# A helical minibinder for the SRRM1 PWI domain

The starting design is a three-helix, 94-residue minibinder set against the PWI domain of human serine/arginine repetitive matrix protein 1 (SRRM1).

Target sequence: QLKFAECLEKKVDMSKVNLEVIKPWITKRVTEILGFEDDVVIEFIFNQLEVKNPDSKMMQINLTGFLNGKNAREFMGELWPLLLSAQENIAGIPSAFLEL

Starting binder: PSEIELKYRLLRIALDEIEEKIEEGELDEKRLEQGLRQFEFSIAMIERLLRERGGELSPELVRGFEEAVEMMKELYPRMEEQYERLRRERRRRQ

Folding the sequences together gives this model.
């Protein structure tokens, strides 16, 4: 069942995002979902985000094969708001990462 | 590292990036306004953290946050000047 959170319809300009700061969160979150660290899945996600305007829906579709439909939807629904927040921060860092 | 120490490290990365963007003039009017508001909030929250929980933090981390606040207070007027300049230019064309 293919469901996409509304946030995935918003474009992200990765030139405004500090991806290197977000990568540790991606690694941690994927590892939590899978129960082990899978470098193939993690590198796939990194590669998808290393373009100016990543295709969020295609990312979720491809991740379904690695994570299953529910987990892929959950992960993208967490990732995309972080990216949207980061591009609105002048340092390119999600606001949630800077909250005390 | 502790959660607060990690937040400090991220803050330092953010400030270095922001200082570079201010020096290079890379920020448009919307981004400058956002940065001014973000600095105001961050300064208030850090000063509250140090006042209420400073005794729970190592002296080194306390000094680090104090230095970060000092840096933000020094950068703020530079961002404000760029913001006002761009705003005057936009209004002149209208």
């Amino acid at each position: 069942q293919l469901k996409f959170a509304e946030c995935l319809e918003k474009k992200v300009d990765m030139s405004k995002v500090n991806l290197e700061v977000i990568k540790p969160w991606i690694t941690k979150r994927v590892t939590e979902i899978l129960g082990f660290e899978d470098d193939v899945v993690i590198e796939f996600i990194f590669n998808q985000l290393e373009v100016k305007n990543p295709d969020s829906k295609m990312m979720q579709i491809n991740l379904t094969g690695f994570l299953n439909g529910k987990n892929a939807r959950e992960f993208m629904g967490e990732l995309w708001p972080l990216l949207l927040s980061a591009q609105e921060n002048i340092a390119g860092i999600p606001s949630a990462f800077l909250e005390l | 590292p502790s959660e607060i120490e990690l937040k400090y490290r991220l803050l330092r990365i953010a400030l270095d990036e922001i200082e570079e963007k201010i020096e290079e003039g890379e920020l448009d009017e919307k981004r400058l306004e956002q940065g001014l508001r973000q600095f105001e909030f961050s300064i208030a929250m850090i000063e509250r953290l140090l006042r209420e929980r400073g005794g729970e933090l190592s002296p080194e981390l306390v000094r680090g946050f104090e230095e970060a606040v000092e840096m933000m207070k020094e950068l703020y007027p530079r961002m404000e000047e760029q913001y006002e300049r761009l705003r005057r230019e936009r209004r002149r064309r209208q």

The binder sits on two patches. Near the end of the target chain, binder Lys7 hydrogen-bonds to the backbone of Ala96, Phe97 and Glu99 and lies against residues Phe97 to Leu100. Binder Leu10 and Phe65 meet target Phe97 and Leu100, respectively. At the second patch, binder Ile18, Leu27 and Arg31 surround target Ile90, while binder Arg31, Gln34 and Gln38 form hydrogen bonds at or beside target Glu88.

All structures and mutational effects here come from computational prediction rather than measurement.

## p.Leu6Pro

Once p.Leu6Pro is made in helix 1, the predicted interaction is preserved. Neither side chain steadily touches the target, although binder Lys7 loses its packing against target Phe97 and Leu98. Proline may be tolerated because it lies near the start of the helix. The starting design remains the current lead.

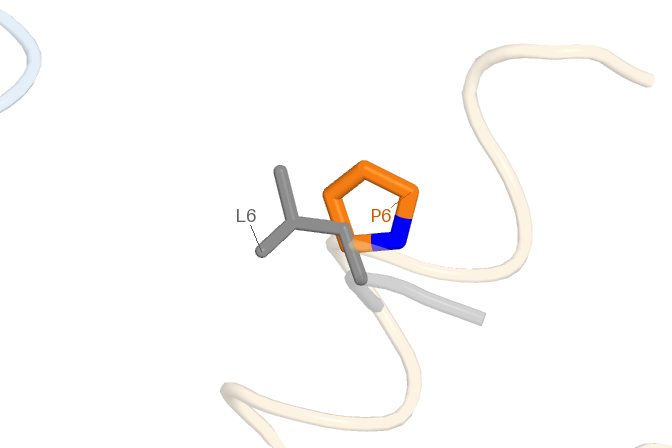
The p.Leu6Pro site, with the old side chain gray and the new orange; target residues, otherwise blue, are too distant to appear. Dashes in these pictures mark polar contacts in a single prediction; only those that persist from model to model count as bonds in the text.

## p.Lys7His

Against the current lead, p.Lys7His likely loses heavily on predicted binding. Lysine reaches from helix 1 to the backbone of target Ala96, Phe97 and Glu99, whereas the mutant cannot be placed reliably. The shorter, mostly neutral histidine probably cannot replace a flexible, charged hydrogen-bond donor.

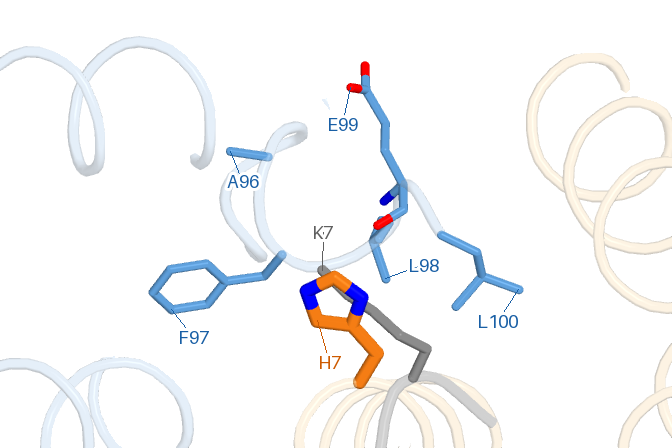
The p.Lys7His mutation beside target Ala96 to Leu100.

## p.Arg31Asn

The p.Arg31Asn variant, altered in helix 2, roughly ties with the current lead on computed affinity. Asparagine still touches target Ile90 but gives up arginine's bonds to the backbone of Gln87, Glu88 and Asn89, and binder Ile18 also disengages. Those bonds appear dispensable here, but without a gain Arg31 stays.

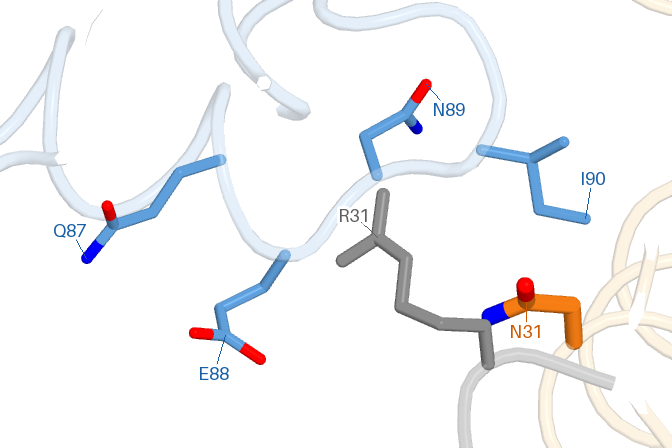
The p.Arg31Asn mutation beside target Gln87 to Ile90.

## p.Ser42Lys

With p.Ser42Lys applied in helix 2, binding is predicted to be enhanced. Serine has no lasting target contact, while lysine hydrogen-bonds to the backbone of target Leu98. Its length plausibly brings a donor to a carbonyl beyond serine's reach. This mutant becomes the current lead.

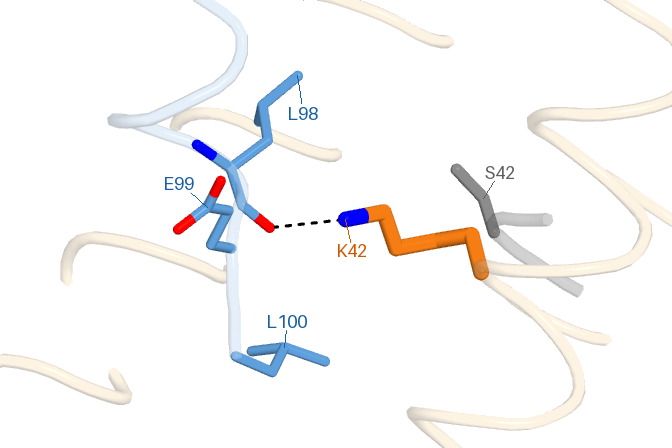
The p.Ser42Lys mutation with target Leu98, Glu99 and Leu100.

## p.Lys42Ile

Once p.Lys42Ile is made, the modelled interaction is severely undermined. The bond to target Leu98 disappears, and isoleucine finds no stable partner, probably because it is short and lacks a side-chain donor. New bonds elsewhere, including binder Glu17 to target Asn18, do not compensate.

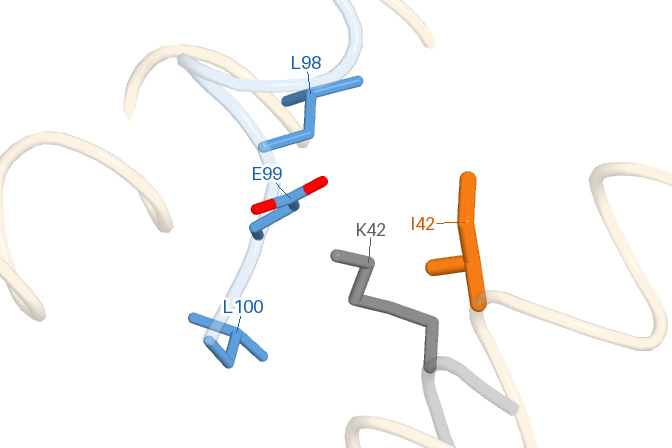
The p.Lys42Ile mutation with target Leu98, Glu99 and Leu100.

## p.Ile18Val

Against the current lead, p.Ile18Val in helix 1 likely wins on predicted binding. Isoleucine touches only target Ile90 in this background, while valine meets Ala91 too. Binder Gln34 gains a bond to target Glu88, and binder Gln38 to the backbone of Glu88 and Ile90. Trimming one carbon may let the target loop settle more snugly. Val18 joins Lys42 in the current lead.

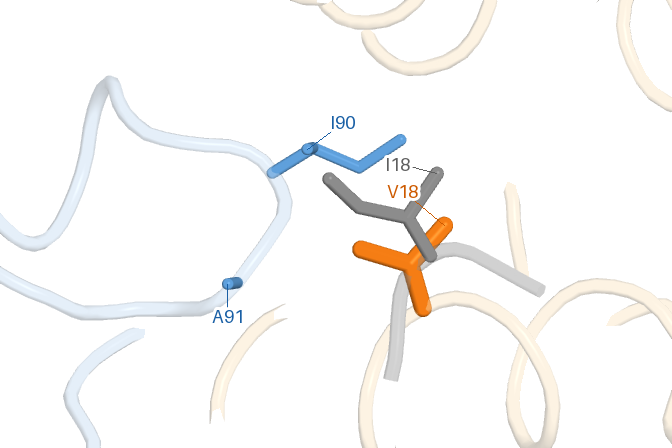
The p.Ile18Val mutation beside target Ile90 and Ala91.

## p.Gln38Phe

The p.Gln38Phe variant loses to the current lead by a wide margin on computed affinity. This helix 2 position trades hydrogen bonds to the backbone of target Glu88 and Ile90 for contact with Leu98, and binder Val18 parts from target Ala91. A phenyl ring cannot satisfy those polar backbone groups, which may explain the loss.

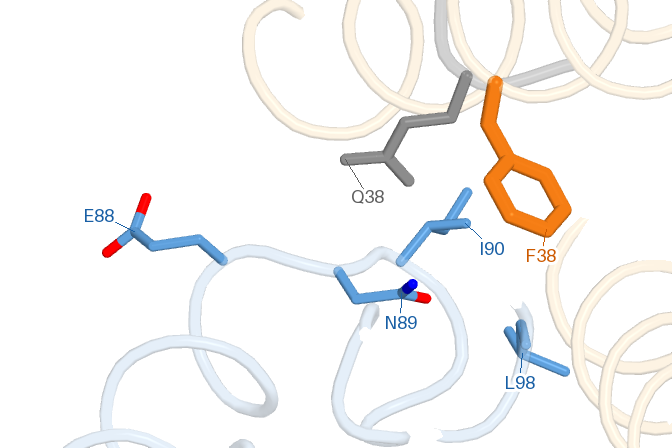
The p.Gln38Phe mutation among target Glu88, Asn89, Ile90 and Leu98.

## p.Lys7Met

With p.Lys7Met applied, binding is expected to be sharply reduced. In the current lead, Lys7 bonds to the backbone of target Ala96 and Glu99; with methionine, no trustworthy arrangement emerges. Methionine has similar length and flexibility, so the missing ammonium group is the likely cause.

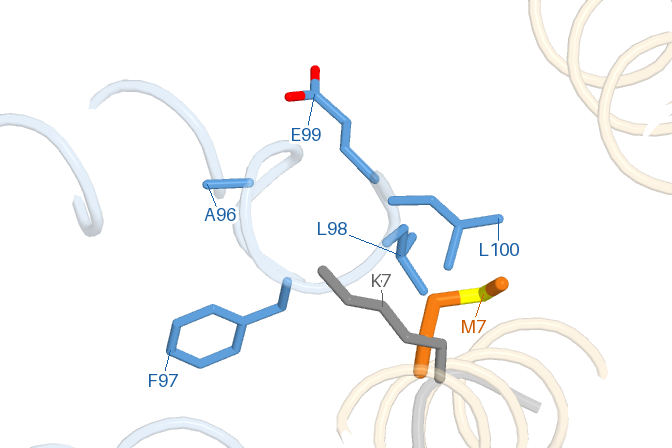
The p.Lys7Met mutation beside target Ala96 to Leu100.

## p.Lys7Trp

Once p.Lys7Trp is made, the predicted interaction is greatly weakened. The binder's placement is again uncertain, so no new contacts can be assigned. Aromatic bulk seems no substitute for a slender amine donor along the target backbone, and Lys7 is retained.

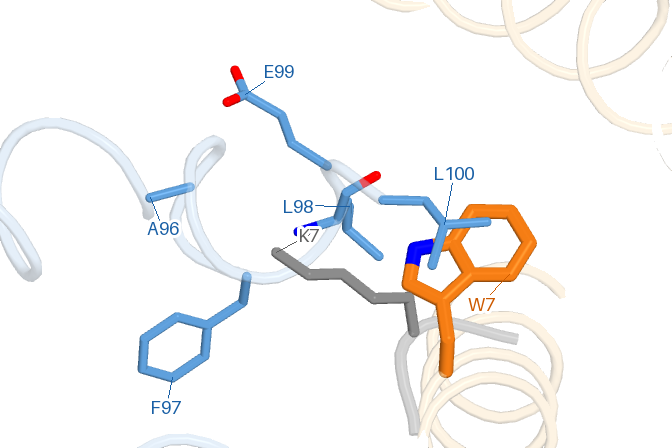
The p.Lys7Trp mutation beside target Ala96 to Leu100.

## p.Lys42Met

Against the current lead, p.Lys42Met likely ties on modelled binding. Methionine rests against target Leu98 in place of the hydrogen bond, and binder Met45 gains contact with target Glu99 and Leu100. A long side chain can apparently serve here through either packing or bonding. Lys42 stays.

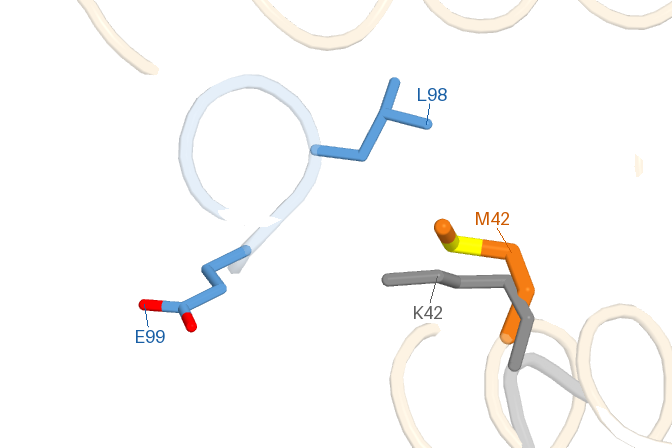
The p.Lys42Met mutation with target Leu98 and Glu99.

## p.Lys42Ile alongside Val18

Against the current lead, which now carries Val18, the p.Lys42Ile variant loses on predicted affinity. Contact with target Leu98 again vanishes at this position, though binder Met45 reaches target Leu100. The contrast with methionine suggests that hydrophobicity without reach is insufficient.

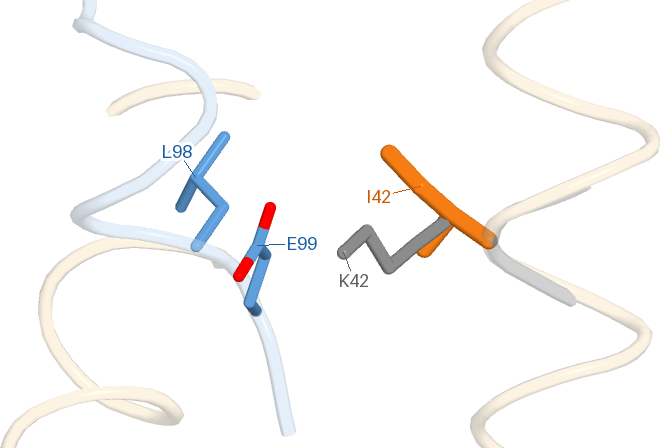
The p.Lys42Ile mutation with target Leu98 and Glu99.

## p.Lys42Asn

With p.Lys42Asn applied, computed binding is greatly reduced. Asparagine can donate hydrogen bonds but holds no steady target contact, presumably falling short of Leu98. Binder Gln34 and Gln38 also lose their bonds to target Glu88, so the disturbance extends to the other patch.

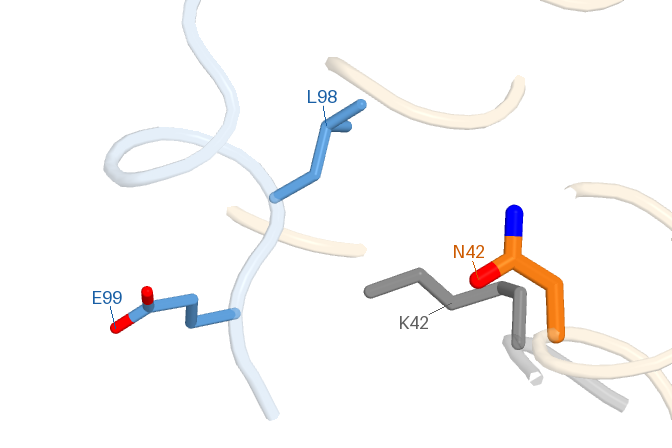
The p.Lys42Asn mutation with target Leu98 and Glu99.

## p.Leu49Phe

Once p.Leu49Phe is made in helix 2, the predicted interaction is strengthened. Both side chains lie against target Leu100, and binder Lys7 loses its packing with target Phe97 and Leu98, so the contacts alone do not explain the gain. The broader ring may cover Leu100 better. Phe49 enters the current lead.

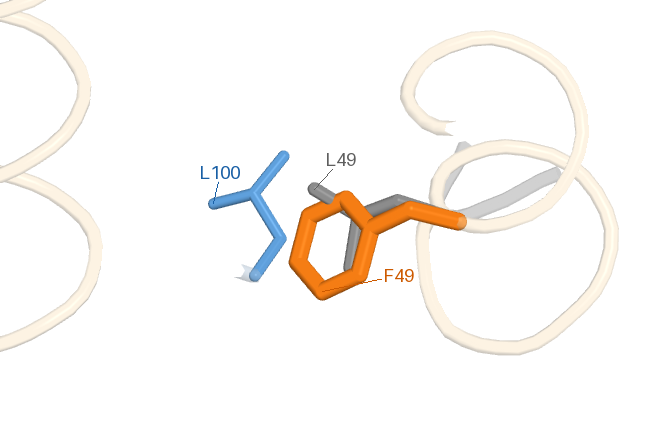
The p.Leu49Phe mutation beside target Leu100.

## p.Ile13Leu

Against the current lead, p.Ile13Leu in helix 1 likely ties on computed binding. Both isomers merely graze target Asn18, Val21 and Ile93, so their branching probably matters little. Ile13 is kept.

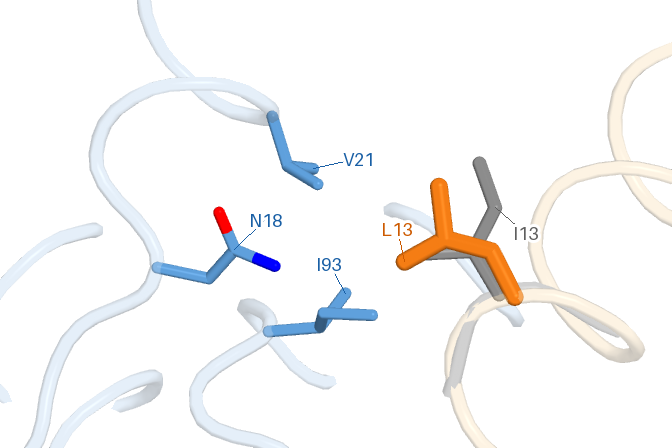
The p.Ile13Leu mutation near target Asn18, Val21 and Ile93.

## p.Gln38Phe alongside Phe49

Against the current lead, now carrying Phe49, the p.Gln38Phe variant loses on predicted affinity. The ring meets target Ile90 and Leu98 but forfeits glutamine's backbone bonds, while binder Lys42 only touches Leu98 instead of bonding to it. Added nonpolar contact again seems a poor exchange here.

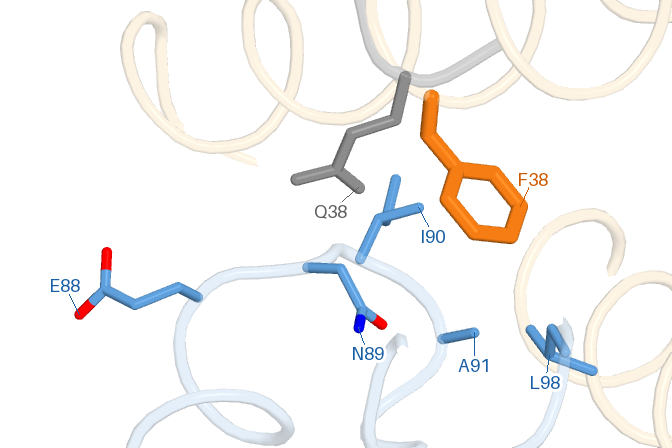
The p.Gln38Phe mutation among target Glu88 to Ala91 and Leu98.

## p.Leu86Val

With p.Leu86Val applied in helix 3, binding is expected to be maintained. Neither residue has a persistent target contact, consistent with a conservative change outside the interface. The mutation is not carried forward.

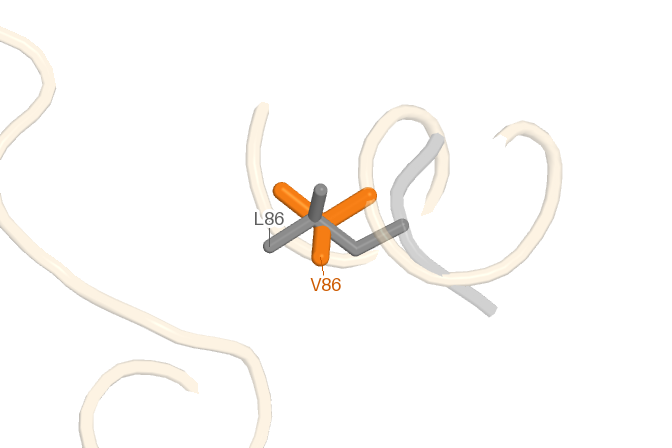
The p.Leu86Val site, with no target residue near enough to draw.

## p.Gly35Tyr

Once p.Gly35Tyr is made in helix 2, the modelled interaction is badly undermined. Glycine only brushes target Ile90, whereas tyrosine presses against it. Binder Lys21 loses its bond to the Ile90 backbone, and binder Leu27 and Val18 part from target Ile90 and Ala91, respectively. The bulky ring probably displaces the target loop, and Gly35 stays.

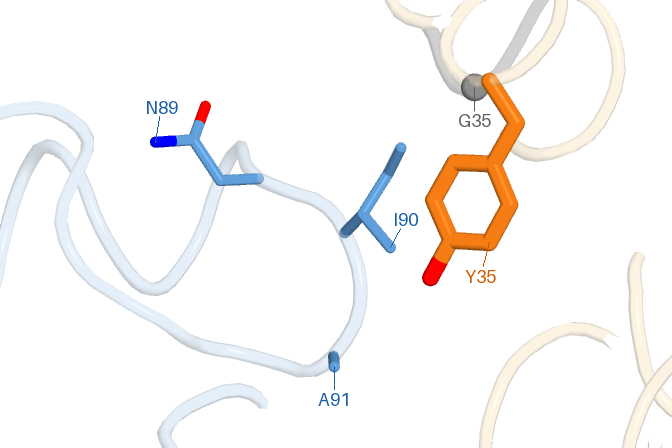
The p.Gly35Tyr mutation beside target Asn89, Ile90 and Ala91.

## The design with p.Ile18Val, p.Ser42Lys and p.Leu49Phe

The best design combines these three mutations. It is predicted to bind far better than the start, with a confidently modelled interface.

Final binder: PSEIELKYRLLRIALDEVEEKIEEGELDEKRLEQGLRQFEFKIAMIERFLRERGGELSPELVRGFEEAVEMMKELYPRMEEQYERLRRERRRRQ

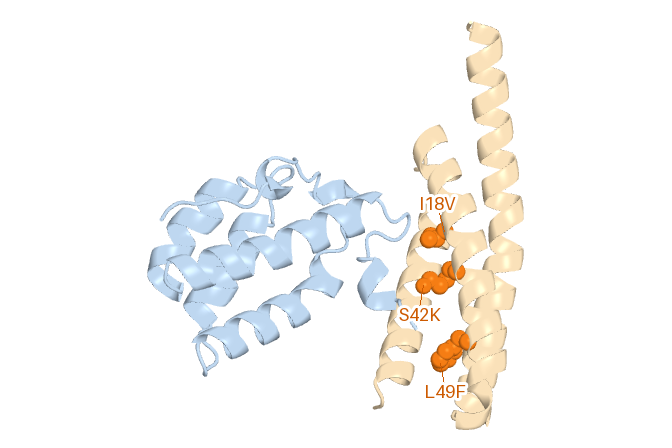
The final complex, with the target pale blue, the binder pale orange, and binder Val18, Lys42 and Phe49 as orange spheres.

## What this target wants from a binder

The predictions favor side chains that reach the target's exposed backbone. Binder Lys7 bonds to target Ala96 and Glu99, and histidine, methionine and tryptophan all fare far worse there. Binder Gln38 bonds to target Glu88 and Ile90 and is preferred over phenylalanine. Binder position 42 calls for a long side chain, lysine or methionine, that engages target Leu98; serine, isoleucine and asparagine fall short. The backbone bonds of binder Arg31 appear less important.

The predictions also favor nonpolar packing sized to each patch. Target Leu100 suits aromatic cover from binder Phe49, with Phe65 also in contact. The target's Ile90 and Ala91 loop suits a compact valine at binder position 18, with binder Lys21 and Leu27 touching Ile90. Bulk such as tyrosine at binder position 35 is best avoided, probably because the loop needs the room that glycine leaves.